Design review: a helical minibinder against a Pseudonocardiaceae flavoprotein

The target is a flavoprotein from Pseudonocardiaceae, possibly one domain of a longer protein.

Target sequence: MTSARQCLYLVASAAPPVLRLKEFVPRLSADGWTVCVIATPTAASWIDLDALAAMTGCVTRVFPRPPRQGEKSLPRADAVLAAPLTFNSVNRWAAGISDTFALGVLNEMLGTDVPIVAAPCVKPALRRHPAYADSVTRLTEAGVTLLDPDTITTRVEDGLATFDWSYLISSLRSAVTSATDK

Starting binder sequence: SLERDRAEFLRAKRELFDYMDTVLAKYGDADNISEEDNRRFRELLRRHQEAFARYQRSRAAAAASGGGSSSSS

Co-folded model of the target and the binder:
Amino acid sequence: MTSARQCLYLVASAAPPVLRLKEFVPRLSADGWTVCVIATPTAASWIDLDALAAMTGCVTRVFPRPPRQGEKSLPRADAVLAAPLTFNSVNRWAAGISDTFALGVLNEMLGTDVPIVAAPCVKPALRRHPAYADSVTRLTEAGVTLLDPDTITTRVEDGLATFDWSYLISSLRSAVTSATDK
Amino acid sequence: SLERDRAEFLRAKRELFDYMDTVLAKYGDADNISEEDNRRFRELLRRHQEAFARYQRSRAAAAASGGGSSSSS
């Protein structure tokens, strides 16, 4: 039988906040999550996923793995956090395109009752594009809790964008609580 | 010097951010970039982080010496 801890799929695209996952994943674990990091190939090339797994105990995945010896590839998710998401990732997800394993997971999870929170990292000018507005509407109507980039995005001293990790954790808790109360 | 390290950091930051804008214009996001463009991006990212770390060390050294030796010009 599986552990009583809840499993979180952390789905990460190639945007600057991904560079700080080593700060974020331990906080998710401290909040009670068993974390499975599912990164796009480009995001995986920007960070050291093996070091992240060694430091935190998280599962990491970039590509599908065939099952062997009857073991499941990934544990069943109790919640999904898609953070960071790029402009194209939001649009591809909303359009049902699964050209990475990460997008395939996101598309499959839309068909379940699992709570999904998403944190875009998208410049204001790109957010005014009609395709983005349509994608936000489509994902929100499908039940995704899509966080406001202006609320969650901060800058560190090196100039790169990152997220308010406490805000993301609180949003995730709220989404999970709302789903169980229904 | 602190001034030189700051100038190097700002230059590395500008190069990285200009290239990020190029990648976004060309591909829409970084997840679809070519291997060549991703190698260039990772190199600029590395240089940016190294220049920032050096600048941070210079700021710390200047603070420890009592607020900016004039010999650091």
């Amino acid at each position: 039988m599986t552990s009583a801890r809840q499993c979180l799929y952390l789905v990460a695209s190639a945007a600057p906040p991904v560079l700080r996952l080593k700060e974020f994943v331990p906080r998710l674990s401290a909040d009670g999550w068993t974390v499975c990091v599912i990164a796009t190939p480009t995001a995986a090339s920007w960070i050291d996923l093996d070091a992240l797994a060694a430091m935190t105990g998280c599962v990491t995945r970039v590509f599908p793995r065939p099952p062997r010896q009857g073991e499941k590839s990934l544990p069943r998710a109790d919640a999904v956090l898609a953070a960071p998401l790029t402009f194209n990732s939001v649009n591809r997800w909303a359009a049902g395109i699964s050209d990475t394993f990460a997008l395939g997971v996101l598309n499959e999870m839309l068909g379940t009752d699992v709570p999904i929170v998403a944190a875009p990292c998208v410049k204001p000018a790109l957010r005014r594009h009609p395709a983005y507005a349509d994608s936000v509407t489509r994902l929100t109507e499908a039940g995704v809790t899509l966080l406001d980039p202006d609320t969650i995005t901060t800058r560190v001293e090196d100039g790169l964008a990152t997220f308010d990790w406490s805000y993301l954790i609180s949003s995730l808790r709220s989404a999970v609580t709302s789903a169980t109360d229904k | 010097s602190l001034e030189r390290d700051r100038a190097e950091f700002l230059r590395a930051k500008r190069e990285l951010f200009d290239y990020m804008d190029t990648v976004l214009a060309k591909y829409g996001d970084a997840d679809n970039i070519s291997e060549e463009d991703n190698r260039r991006f990772r190199e600029l990212l590395r240089r940016h982080q190294e220049a920032f770390a050096r600048y941070q060390r210079s700021r710390a050294a200047a603070a420890a010496s009592g607020g900016g030796s004039s010999s650091s010009s």

Every structure and every outcome below was computed by a structure prediction model, and none has been tested at the bench.

The first design makes one change to the starting binder, p.Asp31Glu, in the loop between the binder's two helices. With p.Asp31Glu applied, binding to the target is presumably enhanced, by a plain margin. Asp31 hydrogen-bonds to target Thr40 and the backbone of target Ala14, while its own backbone bonds to target Thr42. Glu31 keeps the side-chain bonds, gives up the backbone one, and now also lies against target Ser13 and Thr86. The extra length probably helps it reach them. The gain comes despite losing binder Asp21's salt bridge with target Lys123 and binder Gln56's hydrogen bond to target Glu157. This design becomes the template, the version that later changes build on.

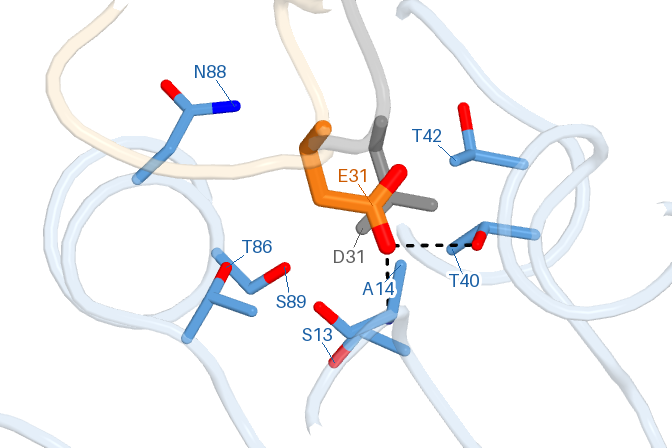
Close-up of p.Asp31Glu, with the old side chain in gray, the new one in orange and target residues, including Ala14, Thr40, Thr42 and Thr86, in blue. Here and below, any dashes link polar atoms that lie close in one sampled model; a bond that most other predictions lack is treated as absent in the text.

The next design combines p.Glu31Ser/p.Asn38Ser/p.His48Phe, one change in the loop and two in the binder's second helix. Predicted binding with p.Glu31Ser/p.Asn38Ser/p.His48Phe worsens by a large margin, and the template stays. Ser31 loses Glu31's hydrogen bonds and only grazes target Pro41 and Thr42. Ser38 no longer bonds to target Ser45 and Trp46, as Asn38 did. Phe48 still rests on target Asp158 and Leu160 but lacks His48's hydrogen bond to the Asp158 backbone. The whole binder also shifts on the target. Short serines probably cannot replace the lost polar contacts, though the three changes cannot be separated here.

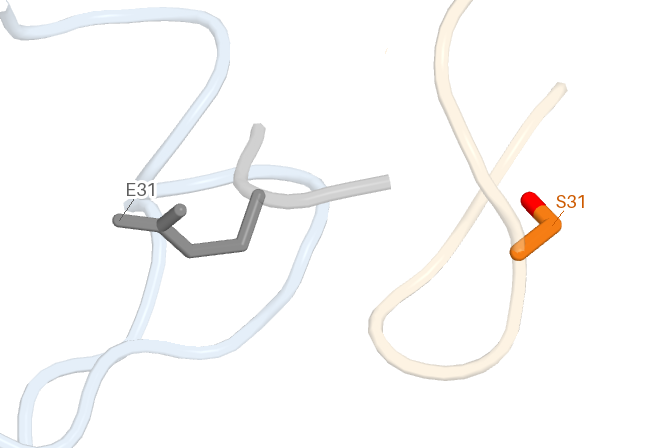
Close-up of p.Glu31Ser, with the old binder laid onto the new pose and no target residue near enough to be drawn.

Next comes p.Asp29Glu, a single change at the start of the same loop. The predicted outcome of p.Asp29Glu is a loss of binding to the target, plain rather than drastic, so the template is kept. Asp29 hydrogen-bonds to target Thr86 and to the backbones of target Phe87 and Asn88. Glu29 keeps most of this but loses the bond to Phe87, while binder Glu31 gains one to target Thr42. Since the charge is unchanged, the longer side chain is the likely problem: this spot seems to suit the shorter acid.

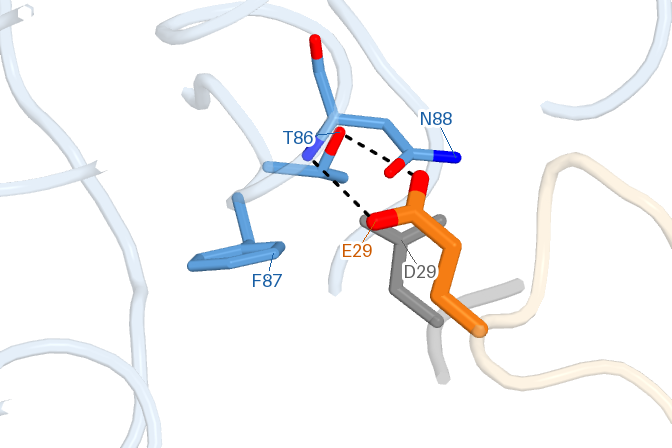
Close-up of p.Asp29Glu beside target Thr86, Phe87 and Asn88.

The following design carries p.Lys13Leu/p.Glu31Arg/p.Arg59His, which touches the first helix, the loop and the second helix. Swap in p.Lys13Leu/p.Glu31Arg/p.Arg59His and the binder ends up, by prediction, far weaker than the template, which remains. The model cannot place the new side chains reliably, so only the old contacts can be discussed. Lys13 merely grazes target Asp158 and Gly159, but Glu31 is well bonded in the loop and Arg59 forms a salt bridge with target Glu157. Reversing the charge at position 31 may be costly, and histidine is a weaker partner for an acid than arginine. The share of each change is unknown.

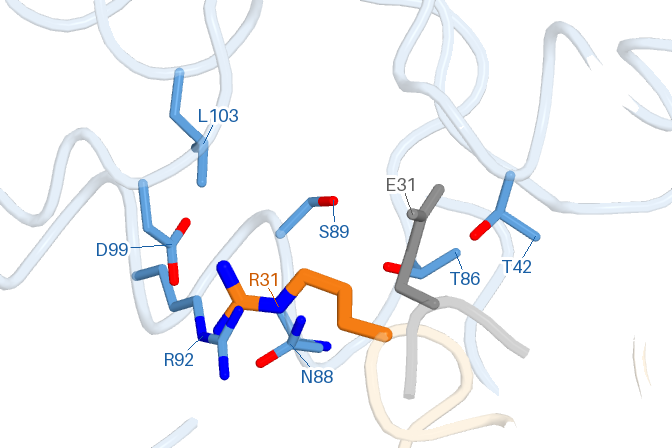
Close-up of p.Glu31Arg, laid onto the earlier design's pose, with target residues including Thr42, Thr86, Asn88 and Arg92.

Now p.Ile33Thr/p.His48Asn/p.Phe52Asn, with one change in the loop and two along the second helix. Looking at p.Ile33Thr/p.His48Asn/p.Phe52Asn, the predicted binding verdict is strongly unfavorable, and the template holds its place. Ile33 has only a glancing contact with target Thr42. His48 bonds to the backbone of target Asp158 and lies on Asp158 and Leu160, and Phe52 covers target Glu157 and Asp158. The new residues have no dependable placement. Asparagine is smaller and more polar than phenylalanine, so lost packing at position 52 may contribute, but the changes arrive together.

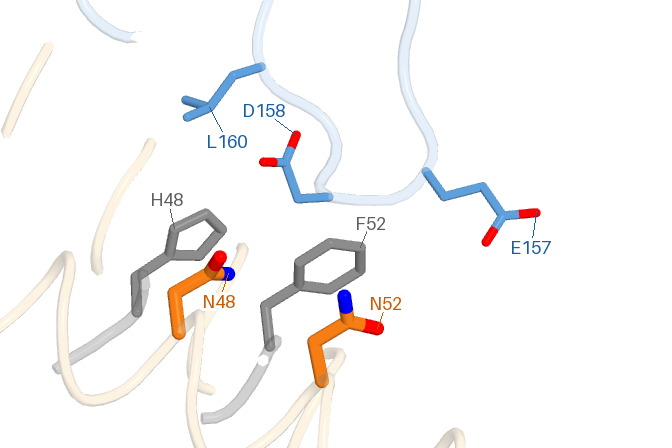
Close-up of p.His48Asn and p.Phe52Asn near target Glu157, Asp158 and Leu160.

A single change in the first helix follows, p.Lys13Gln. p.Lys13Gln is likely a wash, with the predicted affinity about level with the template, which is not replaced. Lys13 only brushes target Asp158 and Gly159, whereas Gln13 forms a hydrogen bond to the Asp158 backbone. Glutamine gives up the positive charge but can still hydrogen-bond, which may be why little changes overall. This position appears to lie at the edge of the interface.

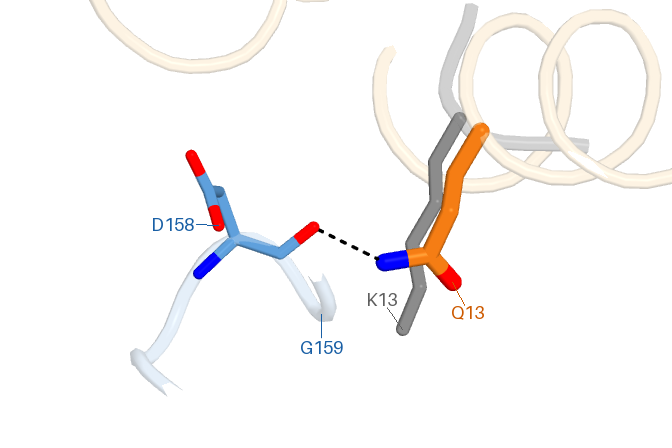
Close-up of p.Lys13Gln beside target Asp158 and Gly159.

The next design brings together p.Glu31Asn/p.Asn32Ser/p.Phe52Arg, two neighbors in the loop and one residue in the second helix. With p.Glu31Asn/p.Asn32Ser/p.Phe52Arg applied, binding to the target is presumably much reduced, and the template carries on. None of the new side chains can be placed with confidence. Before the change, Glu31 is bonded to target Ala14 and Thr40, Asn32 lightly touches target Asn88 and Arg92, and Phe52 lies over target Glu157 and Asp158. Asparagine is shorter than glutamate and uncharged, so it may not fill the same role at position 31, but the blame cannot be divided.

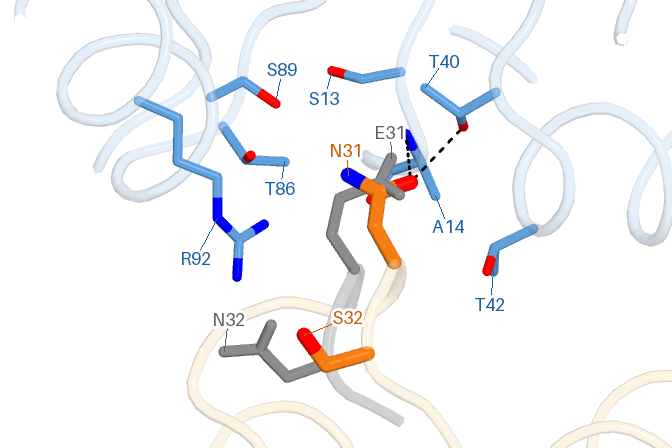
Close-up of p.Glu31Asn and p.Asn32Ser, with target residues including Ala14, Thr40, Thr42 and Arg92.

Then p.Leu16Arg, alone in the first helix. Predicted binding with p.Leu16Arg worsens by a large margin, leaving the template in place. The contacts do not explain so large a drop. Leu16 touches target Leu160 only lightly, and so does Arg16. Elsewhere, binder Met20 comes to rest on target Trp46, and binder His48 loses its packing on target Asp158. One possible cost is putting a charged side chain where a greasy one sat, next to a greasy target residue.

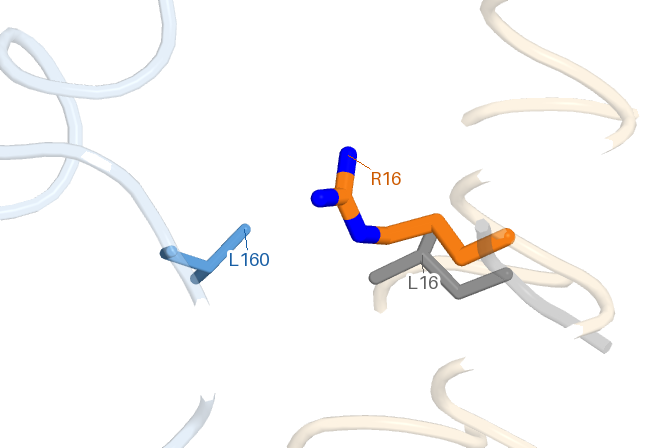
Close-up of p.Leu16Arg beside target Leu160.

The next design has p.Ile33Asn/p.His48Ile/p.Phe52Tyr, again in the loop and second helix. The predicted outcome of p.Ile33Asn/p.His48Ile/p.Phe52Tyr is a heavy loss of binding to the target, so the template is unchanged. Again the new residues lack a trustworthy position. Isoleucine cannot make the side-chain hydrogen bond that His48 gives to the Asp158 backbone, which may matter. Tyr52 stays aromatic, so losing the ring cannot be the explanation there. Ile33 contributes little to begin with, and the combination hides which change does the damage.

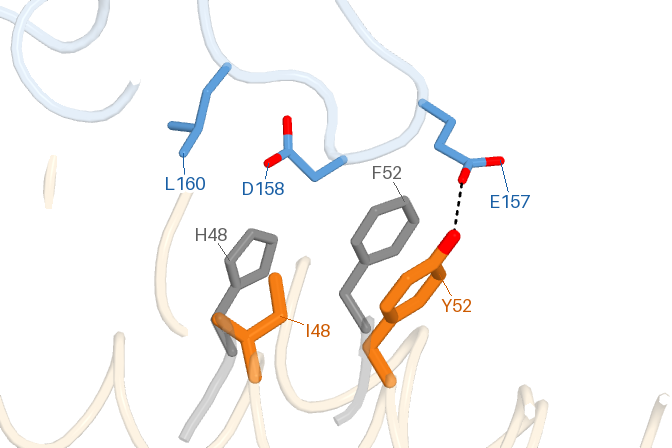
Close-up of p.Phe52Tyr and p.His48Ile near target Glu157, Asp158 and Leu160.

Next is p.Ala30Gly/p.Glu31Lys/p.Arg59His, with two changes in the loop and one late in the second helix. Swap in p.Ala30Gly/p.Glu31Lys/p.Arg59His and the binder ends up, by prediction, much weaker than the template, which stays. No reliable arrangement emerges for the new side chains. Ala30 rests on target Trp46, a contact that glycine, with no side chain, is poorly equipped to make. Lys31 reverses the charge of Glu31, and His59 replaces the arginine paired with target Glu157. Any of these could hurt, and the design does not separate them.

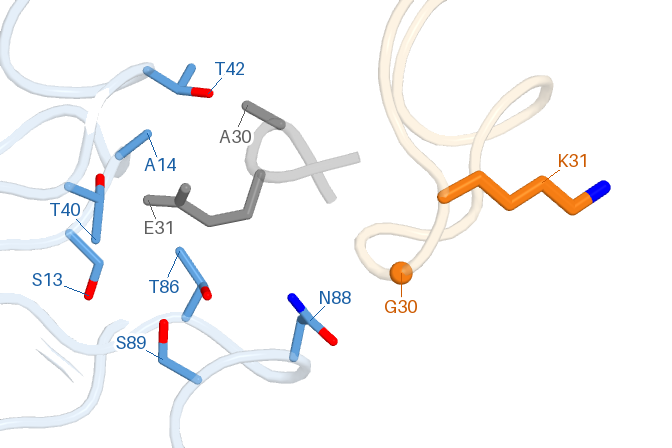
Close-up of p.Glu31Lys and p.Ala30Gly, laid onto the earlier design's pose, with target residues including Ala14, Thr40, Thr42 and Thr86.

Another combination follows, p.Glu31Ser/p.His48Tyr/p.Phe52His. Looking at p.Glu31Ser/p.His48Tyr/p.Phe52His, the predicted binding verdict is strongly unfavorable, and the template is retained. Ser31 loses the hydrogen bonds of Glu31 and rests on target Asn88 instead. Tyr48 and His52 make no lasting contact with the target, whereas His48 and Phe52 both lie against target Asp158. The weaker prediction is consistent with losing contacts at both ends of the interface, though no single change can be held responsible.

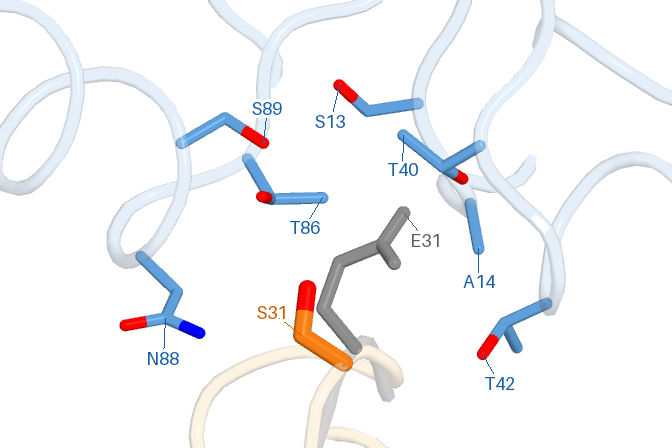
Close-up of p.Glu31Ser, with target residues including Ala14, Thr40, Thr42 and Asn88.

The next change stands alone, p.Asn38Phe, near the start of the second helix. p.Asn38Phe is likely a severe setback, and the template stands. Asn38 hydrogen-bonds to target Ser45 and Trp46. The model finds no dependable position for Phe38, whose side chain is bulky and cannot hydrogen-bond. Losing that polar link is a reasonable explanation, and here no other change confuses the result.

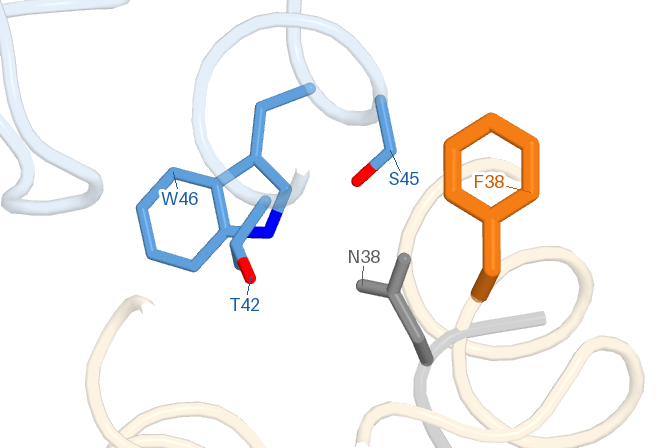
Close-up of p.Asn38Phe beside target Thr42, Ser45 and Trp46.

The next design makes three changes in or beside the loop, p.Ala30Met/p.Asn32Glu/p.Ser34Asn. With p.Ala30Met/p.Asn32Glu/p.Ser34Asn applied, binding to the target is presumably enhanced, again by a plain margin, and this design becomes the new template. Met30 stays on target Trp46, as Ala30 did, with a larger side chain. Asn32 only grazes target Asn88 and Arg92, while Glu32 hydrogen-bonds to Asn88 and forms a salt bridge with Arg92. Position 34 has no lasting target contact before or after. The backbone of binder Glu31 also regains a hydrogen bond to target Thr42. Opposite charges at Glu32 and Arg92 probably help, but the changes are not tested apart.

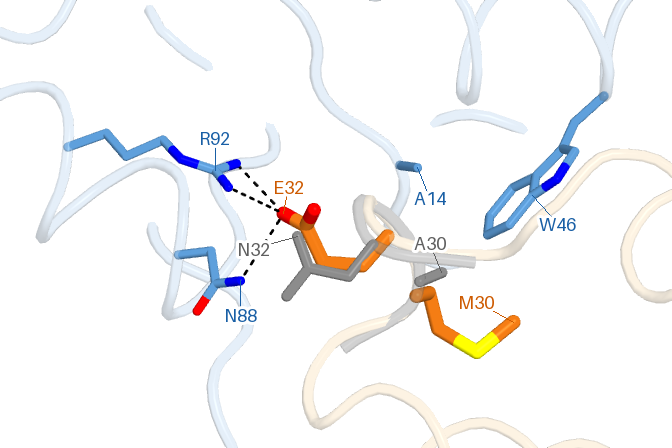
Close-up of p.Ala30Met and p.Asn32Glu near target Ala14, Trp46, Asn88 and Arg92.

On this template comes p.Ser1Gly/p.His48Phe/p.Ala62Val. Predicted binding with p.Ser1Gly/p.His48Phe/p.Ala62Val holds at about the same level, so the template is not replaced. Positions 1 and 62 have no lasting target contact before or after. Phe48 loses His48's hydrogen bond to the Asp158 backbone but keeps its packing on target Asp158 and Leu160, and binder Gln56 gains a hydrogen bond to target Glu157. The retained packing may offset the lost bond.

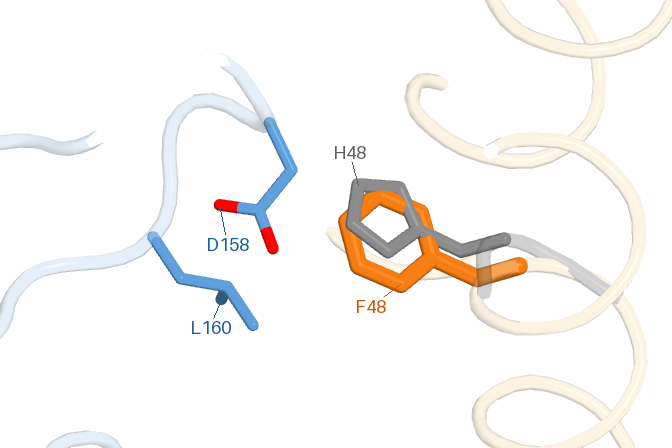
Close-up of p.His48Phe beside target Asp158 and Leu160.

The next design joins p.Phe17Val/p.Asp29His/p.Glu32Lys, one change in the first helix and two in the loop. The predicted outcome of p.Phe17Val/p.Asp29His/p.Glu32Lys is a heavy loss of binding to the target, and the template is kept. Val17 only grazes target Leu160, where Phe17 covers Gly159 and Leu160. His29 still rests on target Asn88 but loses Asp29's hydrogen bonds. Lys32 gives up the salt bridge with target Arg92 and barely meets Thr42. New packing by binder Lys13, Leu16 and Met20 does not make up for this. Placing a positive charge near Arg92 is probably unhelpful, though the changes come as a set.

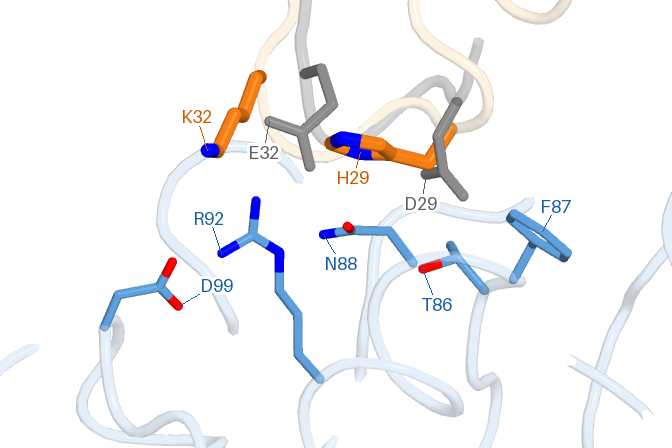
Close-up of p.Asp29His and p.Glu32Lys, with target residues including Thr86, Asn88 and Arg92.

The overall best is the design that joins p.Asp31Glu with p.Ala30Met/p.Asn32Glu/p.Ser34Asn. It is predicted to bind far better than the starting binder, with a confidently modelled interface.

Final binder sequence: SLERDRAEFLRAKRELFDYMDTVLAKYGDMEEINEEDNRRFRELLRRHQEAFARYQRSRAAAAASGGGSSSSS

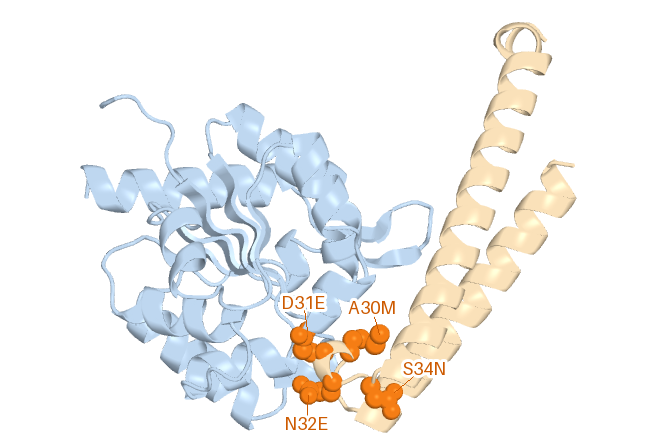
The whole final complex, with the target in pale blue, the binder in pale orange and the side chains that differ from the start as orange spheres.

What this target wants, as far as the predictions go, is an acidic loop between two helices that supply packing and polar anchors. At binder position 31 they favor glutamate over aspartate; serine, asparagine, arginine and lysine all appear in losing designs, though always with other changes. Position 29 favors the shorter aspartate, since glutamate alone is worse. Glutamate at 32 suits target Arg92, and methionine at 30 suits target Trp46, but these two were only improved together.

On the second helix, asparagine at 38 looks important for target Ser45 and Trp46, and phenylalanine there should be avoided. Position 48 needs a side chain that packs on target Asp158 and Leu160: histidine does, and phenylalanine appears tolerated. Phe52 and Arg59 are best kept, although their replacements were only tried in combinations. On the first helix, Leu16 should not become arginine, Phe17 is the safer choice over valine, and position 13 accepts lysine or glutamine. Binder Phe9, Phe41, Arg42 and Leu45 also contact the target in the final model, but no change there has been tried, so their importance remains open.